User: The target is a DUF4431 domain-containing protein from Enterobacteriaceae.

Target sequence: MKKIIYLLLLASFHTFAMGENIYDYKNLIGYTVIAVSKIDGNFDGCDYRKPIVLENDMVLRCSSLDFGYAYYPMVVVLSKDMGKGYSIKTIIDNKVYDMEPILKSNKRH

Starting binder: MTKEELKALAKELHKQSEEYEQSGGDDNDELLELYIANLPKFLEEAKKLAKKGDINFDFDFDQ

A model of the two together, with the target as the first chain:
Amino acid sequence: MKKIIYLLLLASFHTFAMGENIYDYKNLIGYTVIAVSKIDGNFDGCDYRKPIVLENDMVLRCSSLDFGYAYYPMVVVLSKDMGKGYSIKTIIDNKVYDMEPILKSNKRH
Amino acid sequence: MTKEELKALAKELHKQSEEYEQSGGDDNDELLELYIANLPKFLEEAKKLAKKGDINFDFDFDQ
């Protein structure tokens, strides 16, 4: 049984080289888009616990130091269910930022 | 793309993420490629809606 070349041919084009601009998006698999909103103003990157106030009244807090700049940017909010709470990430101007986890909210609406 | 179509794409991304997580994340190349292809598309279409001023919507998948 020496036809291993079949397997190599079958696997040869399932992977494509990704650009650096989407490399952070691979790390978002397992996360789900939960909101799309925007910042009413300039975004100057993240600092630990910096509040990010979105127009949909969502308030997130950065969990890392990240440099970035965006003018009135769209913000995509993503979450991953970790059991007792949610791991939160955002995409702002094509860059992924880490946010502090949040506890599951009650149903007030 | 309409707002409703964008929400449908987000739901598809949600299903892909859940299926990937249920597989244990062990190199399901097809799901990974679909997610990586669809997420940038979602972002581009969301930007188009944001430019029209038709943005700010939520999804609730925490069932």

Expert: Every structure and outcome here comes from a computational prediction rather than a measurement.

User: Is the effect of the binder edits Asn56Asp, Phe57Ile and Asp60Glu on affinity positive, negative or null? Asn56 hydrogen-bonds to target Val36 and Ser37, Phe57 pairs backbones with that valine, and Asp60 has no steady contact.

Expert: Null, as predicted, so the starting design remains the parent, the design to beat. Ile57 keeps the backbone bond, which needs no aromatic ring. Asp56 retains the Ser37 bond but loses the other and sits near the like-charged target Glu55.

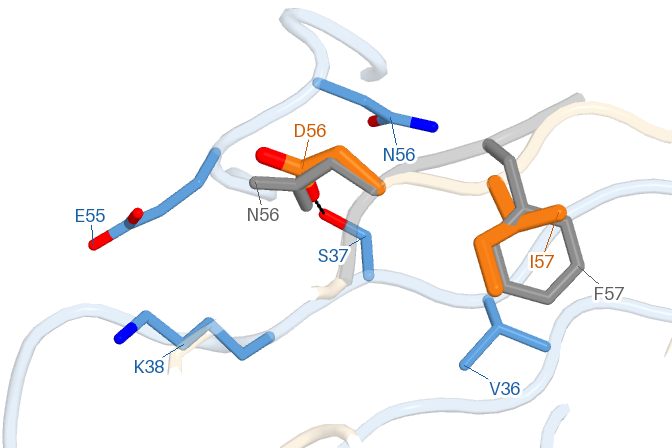
Asn56Asp and Phe57Ile near target Val36, Ser37 and Glu55, with old side chains gray, new ones orange and target residues blue. Dashes in these pictures mark polar contacts in a single prediction; the discussion ignores those that don't recur across predictions.

User: Can Tyr20His, Leu31Ile, Tyr35Arg and Leu39Tyr be regarded as beneficial? Positions 20, 31 and 35 touch target Ile29, Tyr35 also bonds to the target backbone at Leu28 and Tyr31, and Leu39 meets target Tyr25, Leu28 and Ile91.

Expert: No, they are predicted to be highly detrimental, and the parent stays. The variant cannot be placed reliably on the target. Putting polar groups against this hydrophobic patch is a plausible cause.

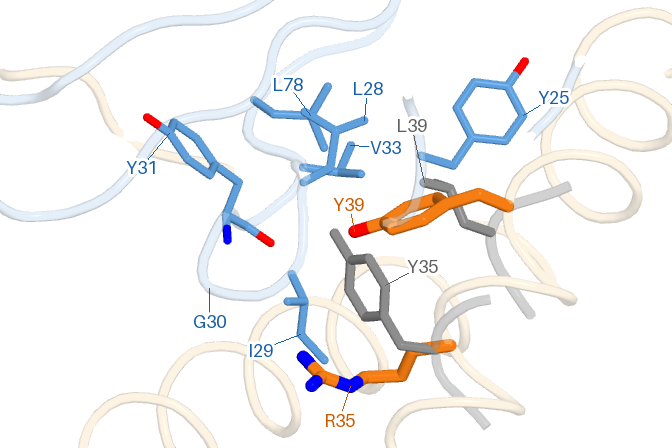
Tyr35Arg and Leu39Tyr, overlaid on the parent's pose, near target Tyr25, Leu28 and Ile29.

User: Is the Tyr35Ile, Ile36Trp variant a poorer binder than the parent? Tyr35 lies against target Leu28 and Ile29, and Ile36 against target Lys26.

Expert: Yes, it is modelled as poorer and is dropped. Trp36 still meets Lys26, but Ile35 reaches only Ile29 and loses the hydrogen bonds. A short, branched side chain probably underfills the ring's space.

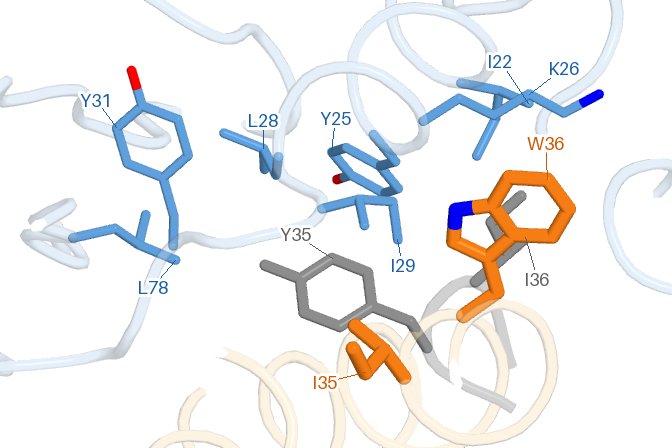
Tyr35Ile and Ile36Trp near target Lys26, Leu28 and Ile29.

User: Should I prioritize Tyr35Phe with Phe42Val? Tyr35 bonds to the target backbone, and Phe42 rests on target Val33, Val36 and Val76.

Expert: No, predicted binding falls, so keep the parent. Phe35 retains Leu28 and Ile29 without the bonds, Val42 has no steady contact, and the binder shifts. Valine seems too small to cover the three target valines.

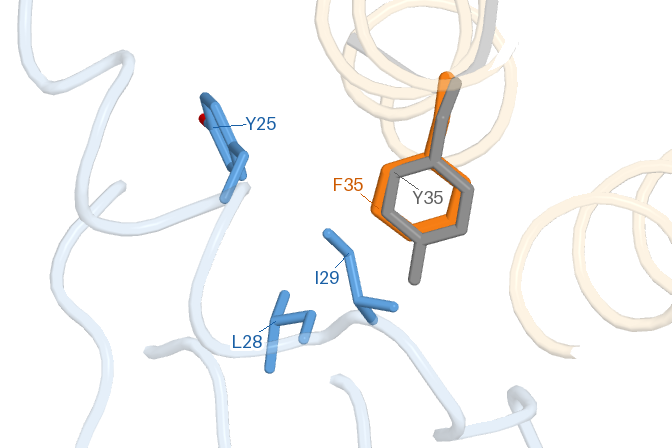
Tyr35Phe near target Leu28 and Ile29, with the parent overlaid on the new pose.

User: If we introduce Glu21Gln, Tyr35Phe and Asp62Leu, should we expect improvement? Glu21 forms a salt bridge with target Lys80, Tyr35 has its hydrogen bonds, and Asp62 has no regular partner.

Expert: No, expect no meaningful change, and the parent stays. The bridge and bonds vanish while Leu62 finds target Ile34. Unless that compensates, position 35 needs its ring more than its hydroxyl, which points to Phe42Val in the previous loss.

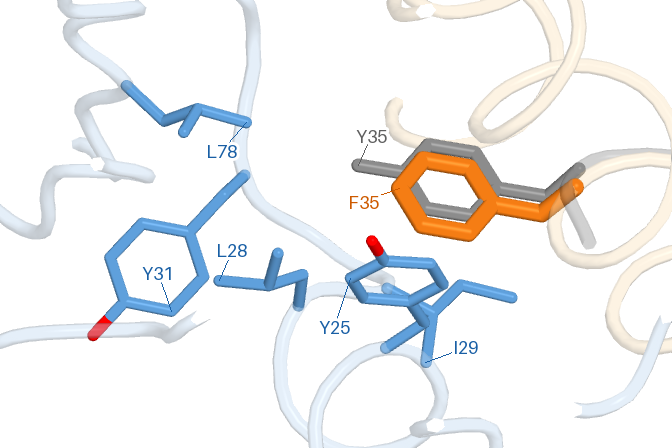
Tyr35Phe near target Leu28, Ile29 and Tyr31.

User: What effect do Pro40Glu and Phe57Ile have on affinity? Pro40 touches target Tyr25, and Phe57 lies along target Val36.

Expert: A positive one in the prediction, so this becomes the parent. Glu40 only grazes Tyr25 and Ile57 keeps just its backbone bond, so contacts do not explain the gain. Removing a proline may relax the binder's second helix.

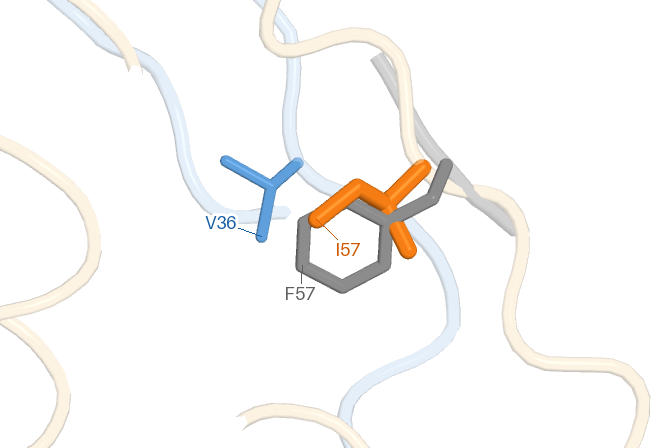
Phe57Ile beside target Val36.

User: Do Ile36Val, Leu39Val, Ala50Phe and Ile55Thr benefit engagement? Ile36 and Leu39 touch target Tyr25, Ala50 has no steady contact, and Ile55 meets target Val36 and Ser37.

Expert: Yes, the model finds them beneficial, and all four carry forward. Both valines retain Tyr25. Phe50 reaches target Lys38, Pro73 and Met74, while Thr55 touches Lys38 and hydrogen-bonds to target Glu55. Covering more surface probably helps, though no edit is isolated.

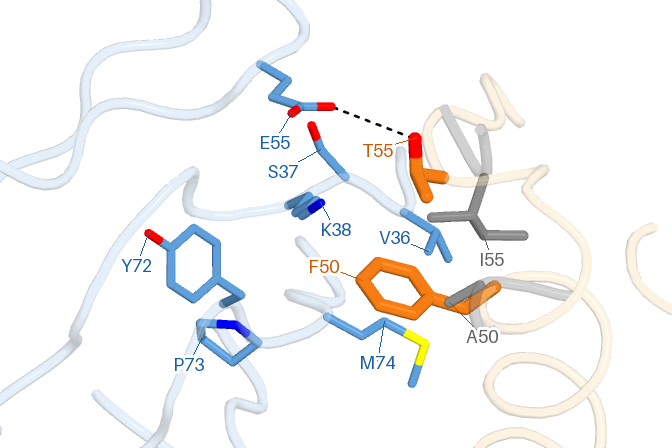
Ile55Thr and Ala50Phe near target Lys38, Glu55, Pro73 and Met74.

User: Is the Glu12Val, Lys15Arg, Glu18Lys variant a poorer binder? None of these first-helix positions steadily touches the target.

Expert: No, it is predicted to bind better and becomes the parent. The new residues make no steady contacts either, so any benefit is presumably indirect, perhaps through overall charge.

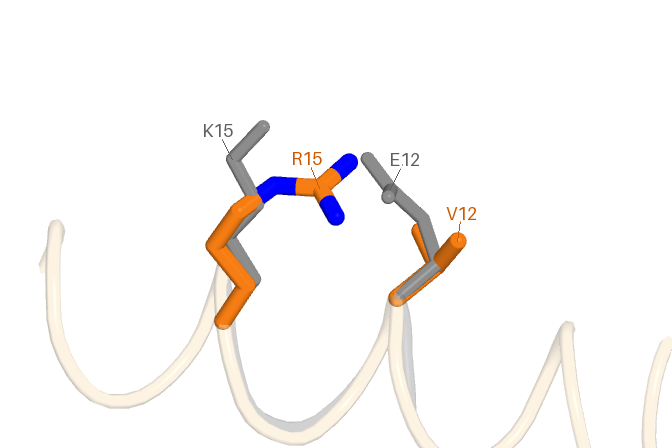
Glu12Val and Lys15Arg, with no target residue close enough to draw.

User: Should I prioritize Glu21Arg, Tyr35Arg and Leu43Ile? Glu21 pairs with target Lys80, Tyr35 covers target Leu28 and Ile29, and Leu43 meets target Tyr25 and Ile91.

Expert: No, computed binding falls, and the parent stays. Ile43 keeps both partners, but Arg21 trades the salt bridge for a bond to target Gly30, and Arg35 loses Leu28. Charge likely suits that nonpolar spot poorly.

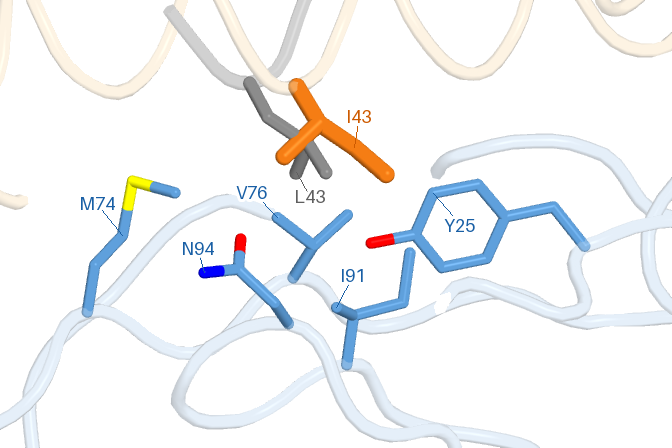
Leu43Ile near target Tyr25 and Ile91.

User: Should we expect improvement from Ser17Thr, Glu33Lys and Val39Phe? Ser17 bonds to the target's Gly30 backbone, Glu33 brushes target Ile22, and Val39 touches target Tyr25.

Expert: No, expect about the same, leaving the parent in place. Thr17 keeps the bond, Lys33 has no partner, and Phe39 adds target Leu28, Leu78 and Ile91. Binder Tyr35 loses its hydrogen bond, however, so gains and losses may cancel.

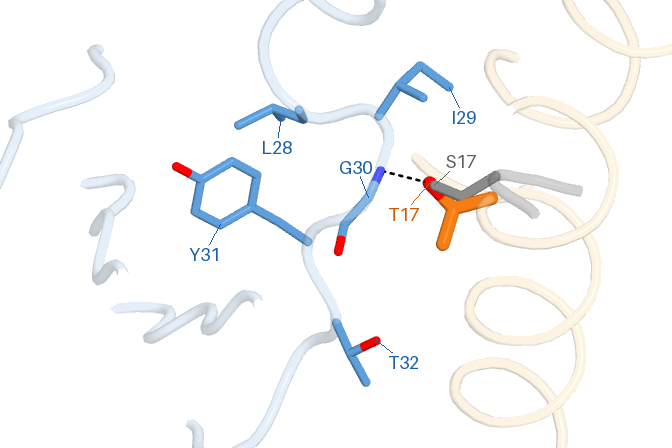
Ser17Thr near target Ile29 and Gly30.

User: How do Leu13Ile, Lys47Pro, Phe50Trp and Phe61Trp affect affinity? Leu13 grazes target Val33, Lys47 and Phe50 share target Met74, and Phe61 touches target Thr32.

Expert: The predicted effect is strongly negative, so the parent stays. Trp61 gains a backbone bond to Val33, but Trp50 leaves target Pro73 and Met74. Pro47 still meets Met74, yet may distort the helix that carries position 50.

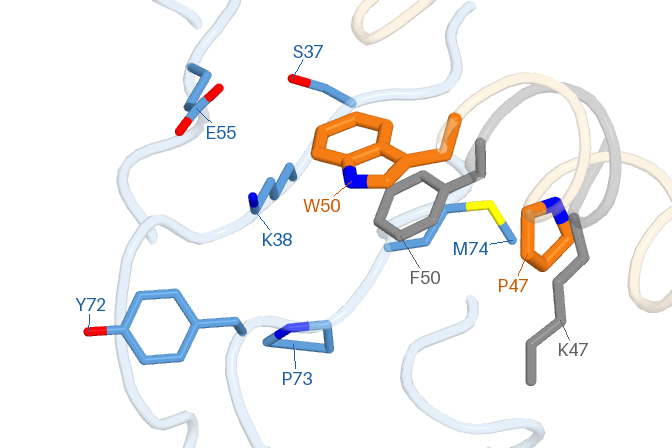
Phe50Trp and Lys47Pro near target Lys38, Pro73 and Met74.

User: Can Glu33Arg, Asn56Lys and Ile57Lys be considered beneficial? Glu33 is peripheral, binder Asn56 bonds to target Ser37, Glu55 and Asn56, and Ile57 pairs with target Val36.

Expert: No, they are modelled as detrimental and are dropped. Arg33 only brushes target Thr15, Lys56 loses the hydrogen bonds, and Lys57 loses the pairing. Long, charged side chains probably disturb this closely fitted stretch.

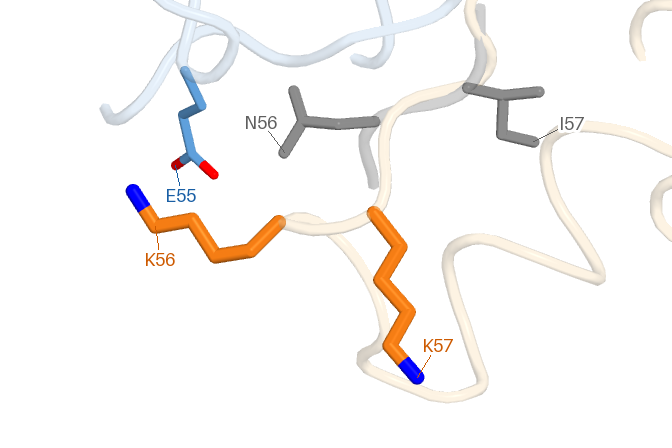
Asn56Lys and Ile57Lys near target Glu55, with the parent overlaid on the new pose.

User: Is the Val39Leu, Phe50Ala, Thr55Ile variant a poorer binder? Val39 touches target Tyr25, Phe50 spans target Lys38, Pro73 and Met74, and Thr55 meets Lys38.

Expert: Yes, it is predicted to be poorer, and the parent stays. Leu39 gains contacts, but Ala50 keeps only Met74, and Ile55 moves to target Val36 and Met74. These are reversions, supporting the idea that Phe50 and Thr55 contribute to the earlier gain.

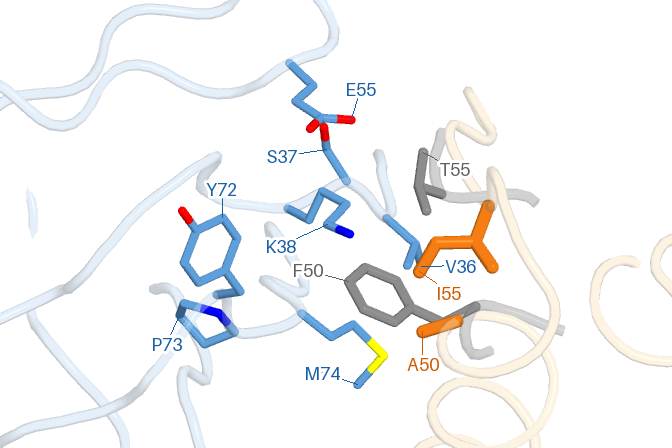
Thr55Ile and Phe50Ala near target Val36, Lys38 and Met74.

User: Do His14Asn, Glu40Asp and Lys47Phe deserve priority? His14 hydrogen-bonds to target Thr32, Glu40 rests on target Tyr25, and Lys47 on target Met74.

Expert: No, expected binding falls, so keep the parent. Phe47 retains Met74, Asn14 switches its bond to the target's Val33 backbone, and Asp40 hardly reaches Tyr25. The first helix also loses contact with target Lys26 and Ile29, so the shorter residues may seat it less well.

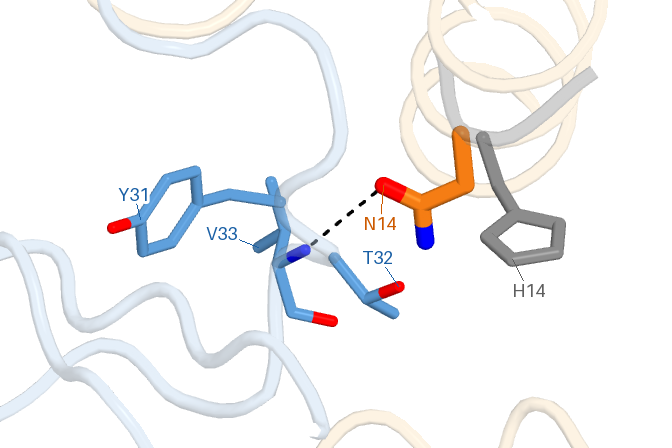
His14Asn near target Thr32 and Val33.

User: If we introduce His14Leu, Phe42Val and Ile57Phe, should the binder improve? His14 bonds to target Thr32, Phe42 covers the three target valines, and Ile57 pairs with target Val36.

Expert: No, expect a large decline, and the parent stays. Phe57 keeps the pairing, but Leu14 cannot form the side-chain bond and Val42 merely grazes target Val33. Both Val42 variants lose, suggesting this site needs bulk.

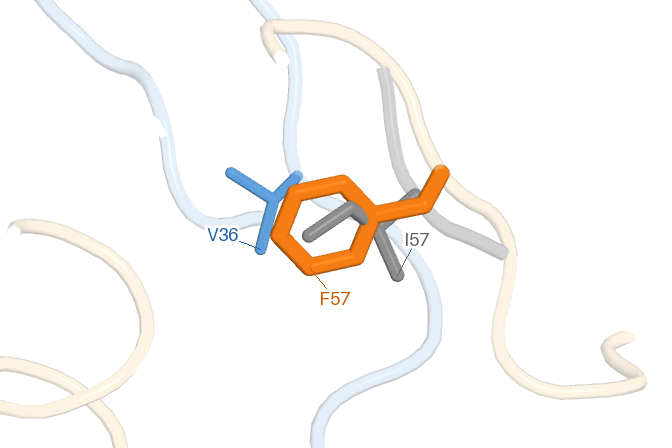
Ile57Phe beside target Val36.

User: What is the effect of Ser17His, Phe50Tyr and Phe61Tyr? Ser17 bonds to target Gly30, Phe50 spans target Lys38, Pro73 and Met74, and Phe61 touches target Thr32.

Expert: Predicted affinity drops, so they are discarded. His17 keeps its bond, and the tyrosines add bonds to target Tyr72, Thr32 and Val33. The new contacts do not explain the loss, though binder Tyr20 and Glu21 each lose one.

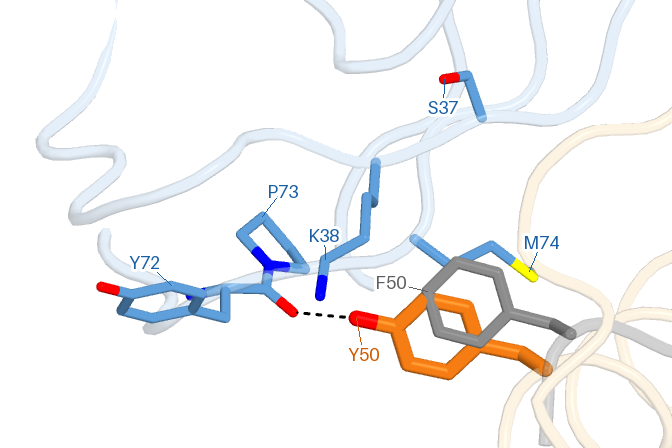
Phe50Tyr near target Tyr72, Pro73 and Met74.

User: Are Tyr35Leu and Phe50Tyr beneficial? Tyr35 covers target Leu28 and Ile29, and Phe50 has the same three partners.

Expert: No, they are computed to be highly detrimental, and the parent stays. Leu35 scarcely reaches Ile29, and Tyr50 bonds to target Tyr72 but loses Pro73. Losing the ring at 35 again looks costly, although Tyr50 may share the blame.

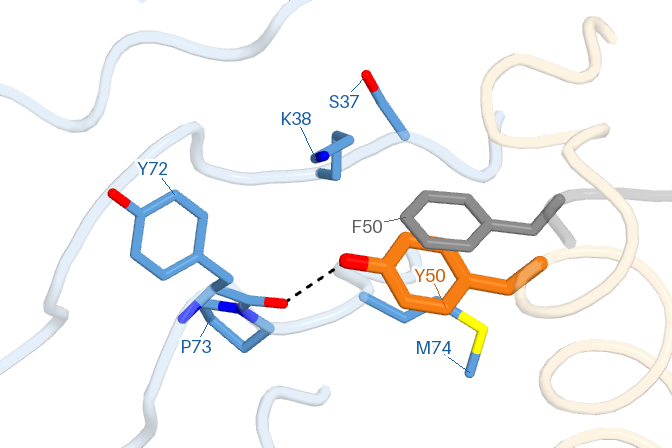
Phe50Tyr near target Lys38, Tyr72 and Met74.

User: Is the Asp58Glu, Phe61Pro, Asp62Ser variant a poorer binder? Asp58 brushes target Ile34 and Ala35, Phe61 touches target Thr32, and Asp62 has no steady partner.

Expert: No, it is predicted to bind better and becomes the parent. Glu58 and Ser62 make little or no contact, while Pro61 touches both Thr32 and target Val33. Proline may steady the tail just beyond the paired strand.

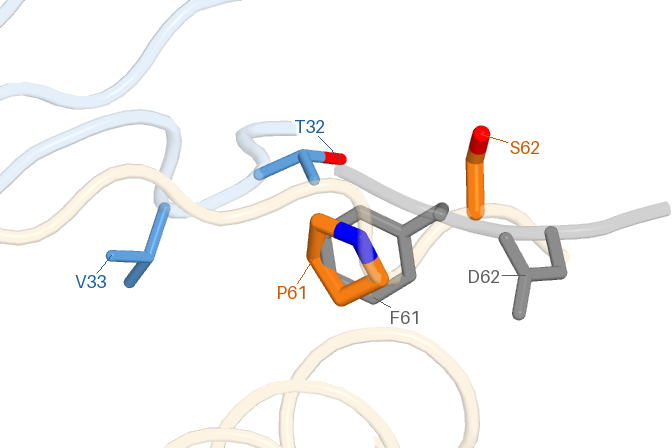
Phe61Pro and Asp62Ser near target Thr32 and Val33, with the previous parent overlaid on the new pose.

User: Should I prioritize His14Gln, Val39Lys, Phe50Leu and Thr55Asn? His14 and Thr55 bond to target Thr32 and Glu55 respectively, Val39 meets target Tyr25 and Leu28, and Phe50 spans its usual patch.

Expert: No, predicted binding falls sharply, and the parent stays. Both hydrogen bonds disappear, Leu50 loses target Pro73, and Lys39 loses Leu28 while bringing charge to a hydrophobic site. The losses probably add up.

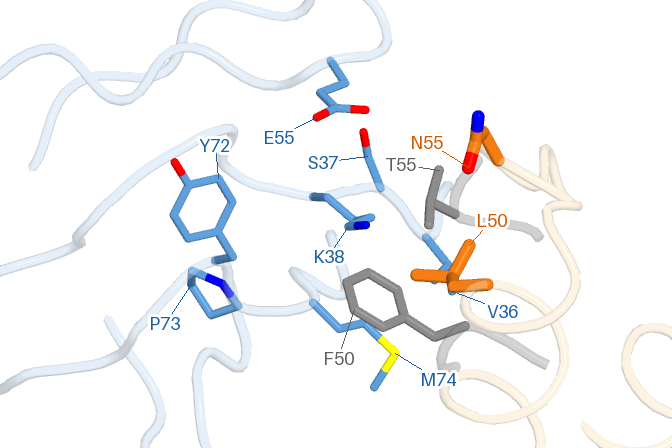
Phe50Leu and Thr55Asn near target Lys38, Glu55 and Pro73.

User: Which design is best overall, and what does this target want?

Expert: The best is the parent completed by Asp58Glu, Phe61Pro and Asp62Ser, predicted to bind far better than the start.

Its sequence: MTKEELKALAKVLHRQSKEYEQSGGDDNDELLELYVANVEKFLEEAKKLFKKGDTNIEFDPSQ

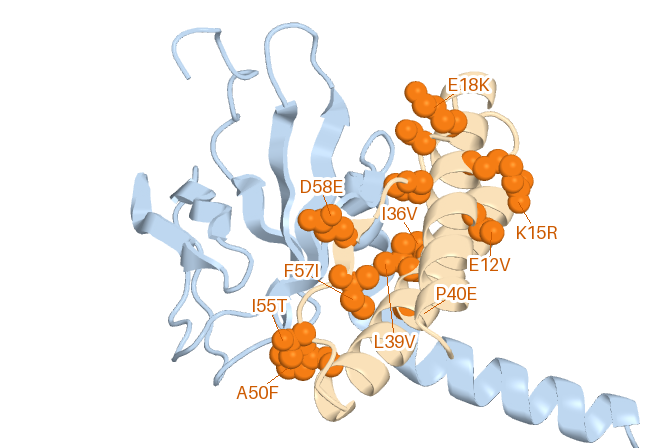
The final complex, with the target pale blue, the binder pale orange and side chains that differ from the start as orange spheres.

The predictions favor a hydrophobic second helix: an aromatic ring at binder position 35 over target Leu28 and Ile29, nonpolar residues at 39 and 43 by target Tyr25, Phe42 on the target's three valines, and Phe50 across target Lys38, Pro73 and Met74.

They also favor the binder's Ile57 and Phe59 pairing backbones with target Val36 and Ile34, followed by Pro61. Compact polar residues suit the edges, with His14 bonding to target Thr32, and Thr55 and Asn56 to target Glu55.

Although edits come in groups, the predictions argue against losing the rings at 35, 42 or 50, enlarging Phe50, putting proline within the second helix, or placing long, charged side chains at 35, 39, 56 or 57. Extra contacts alone do not ensure better predicted binding.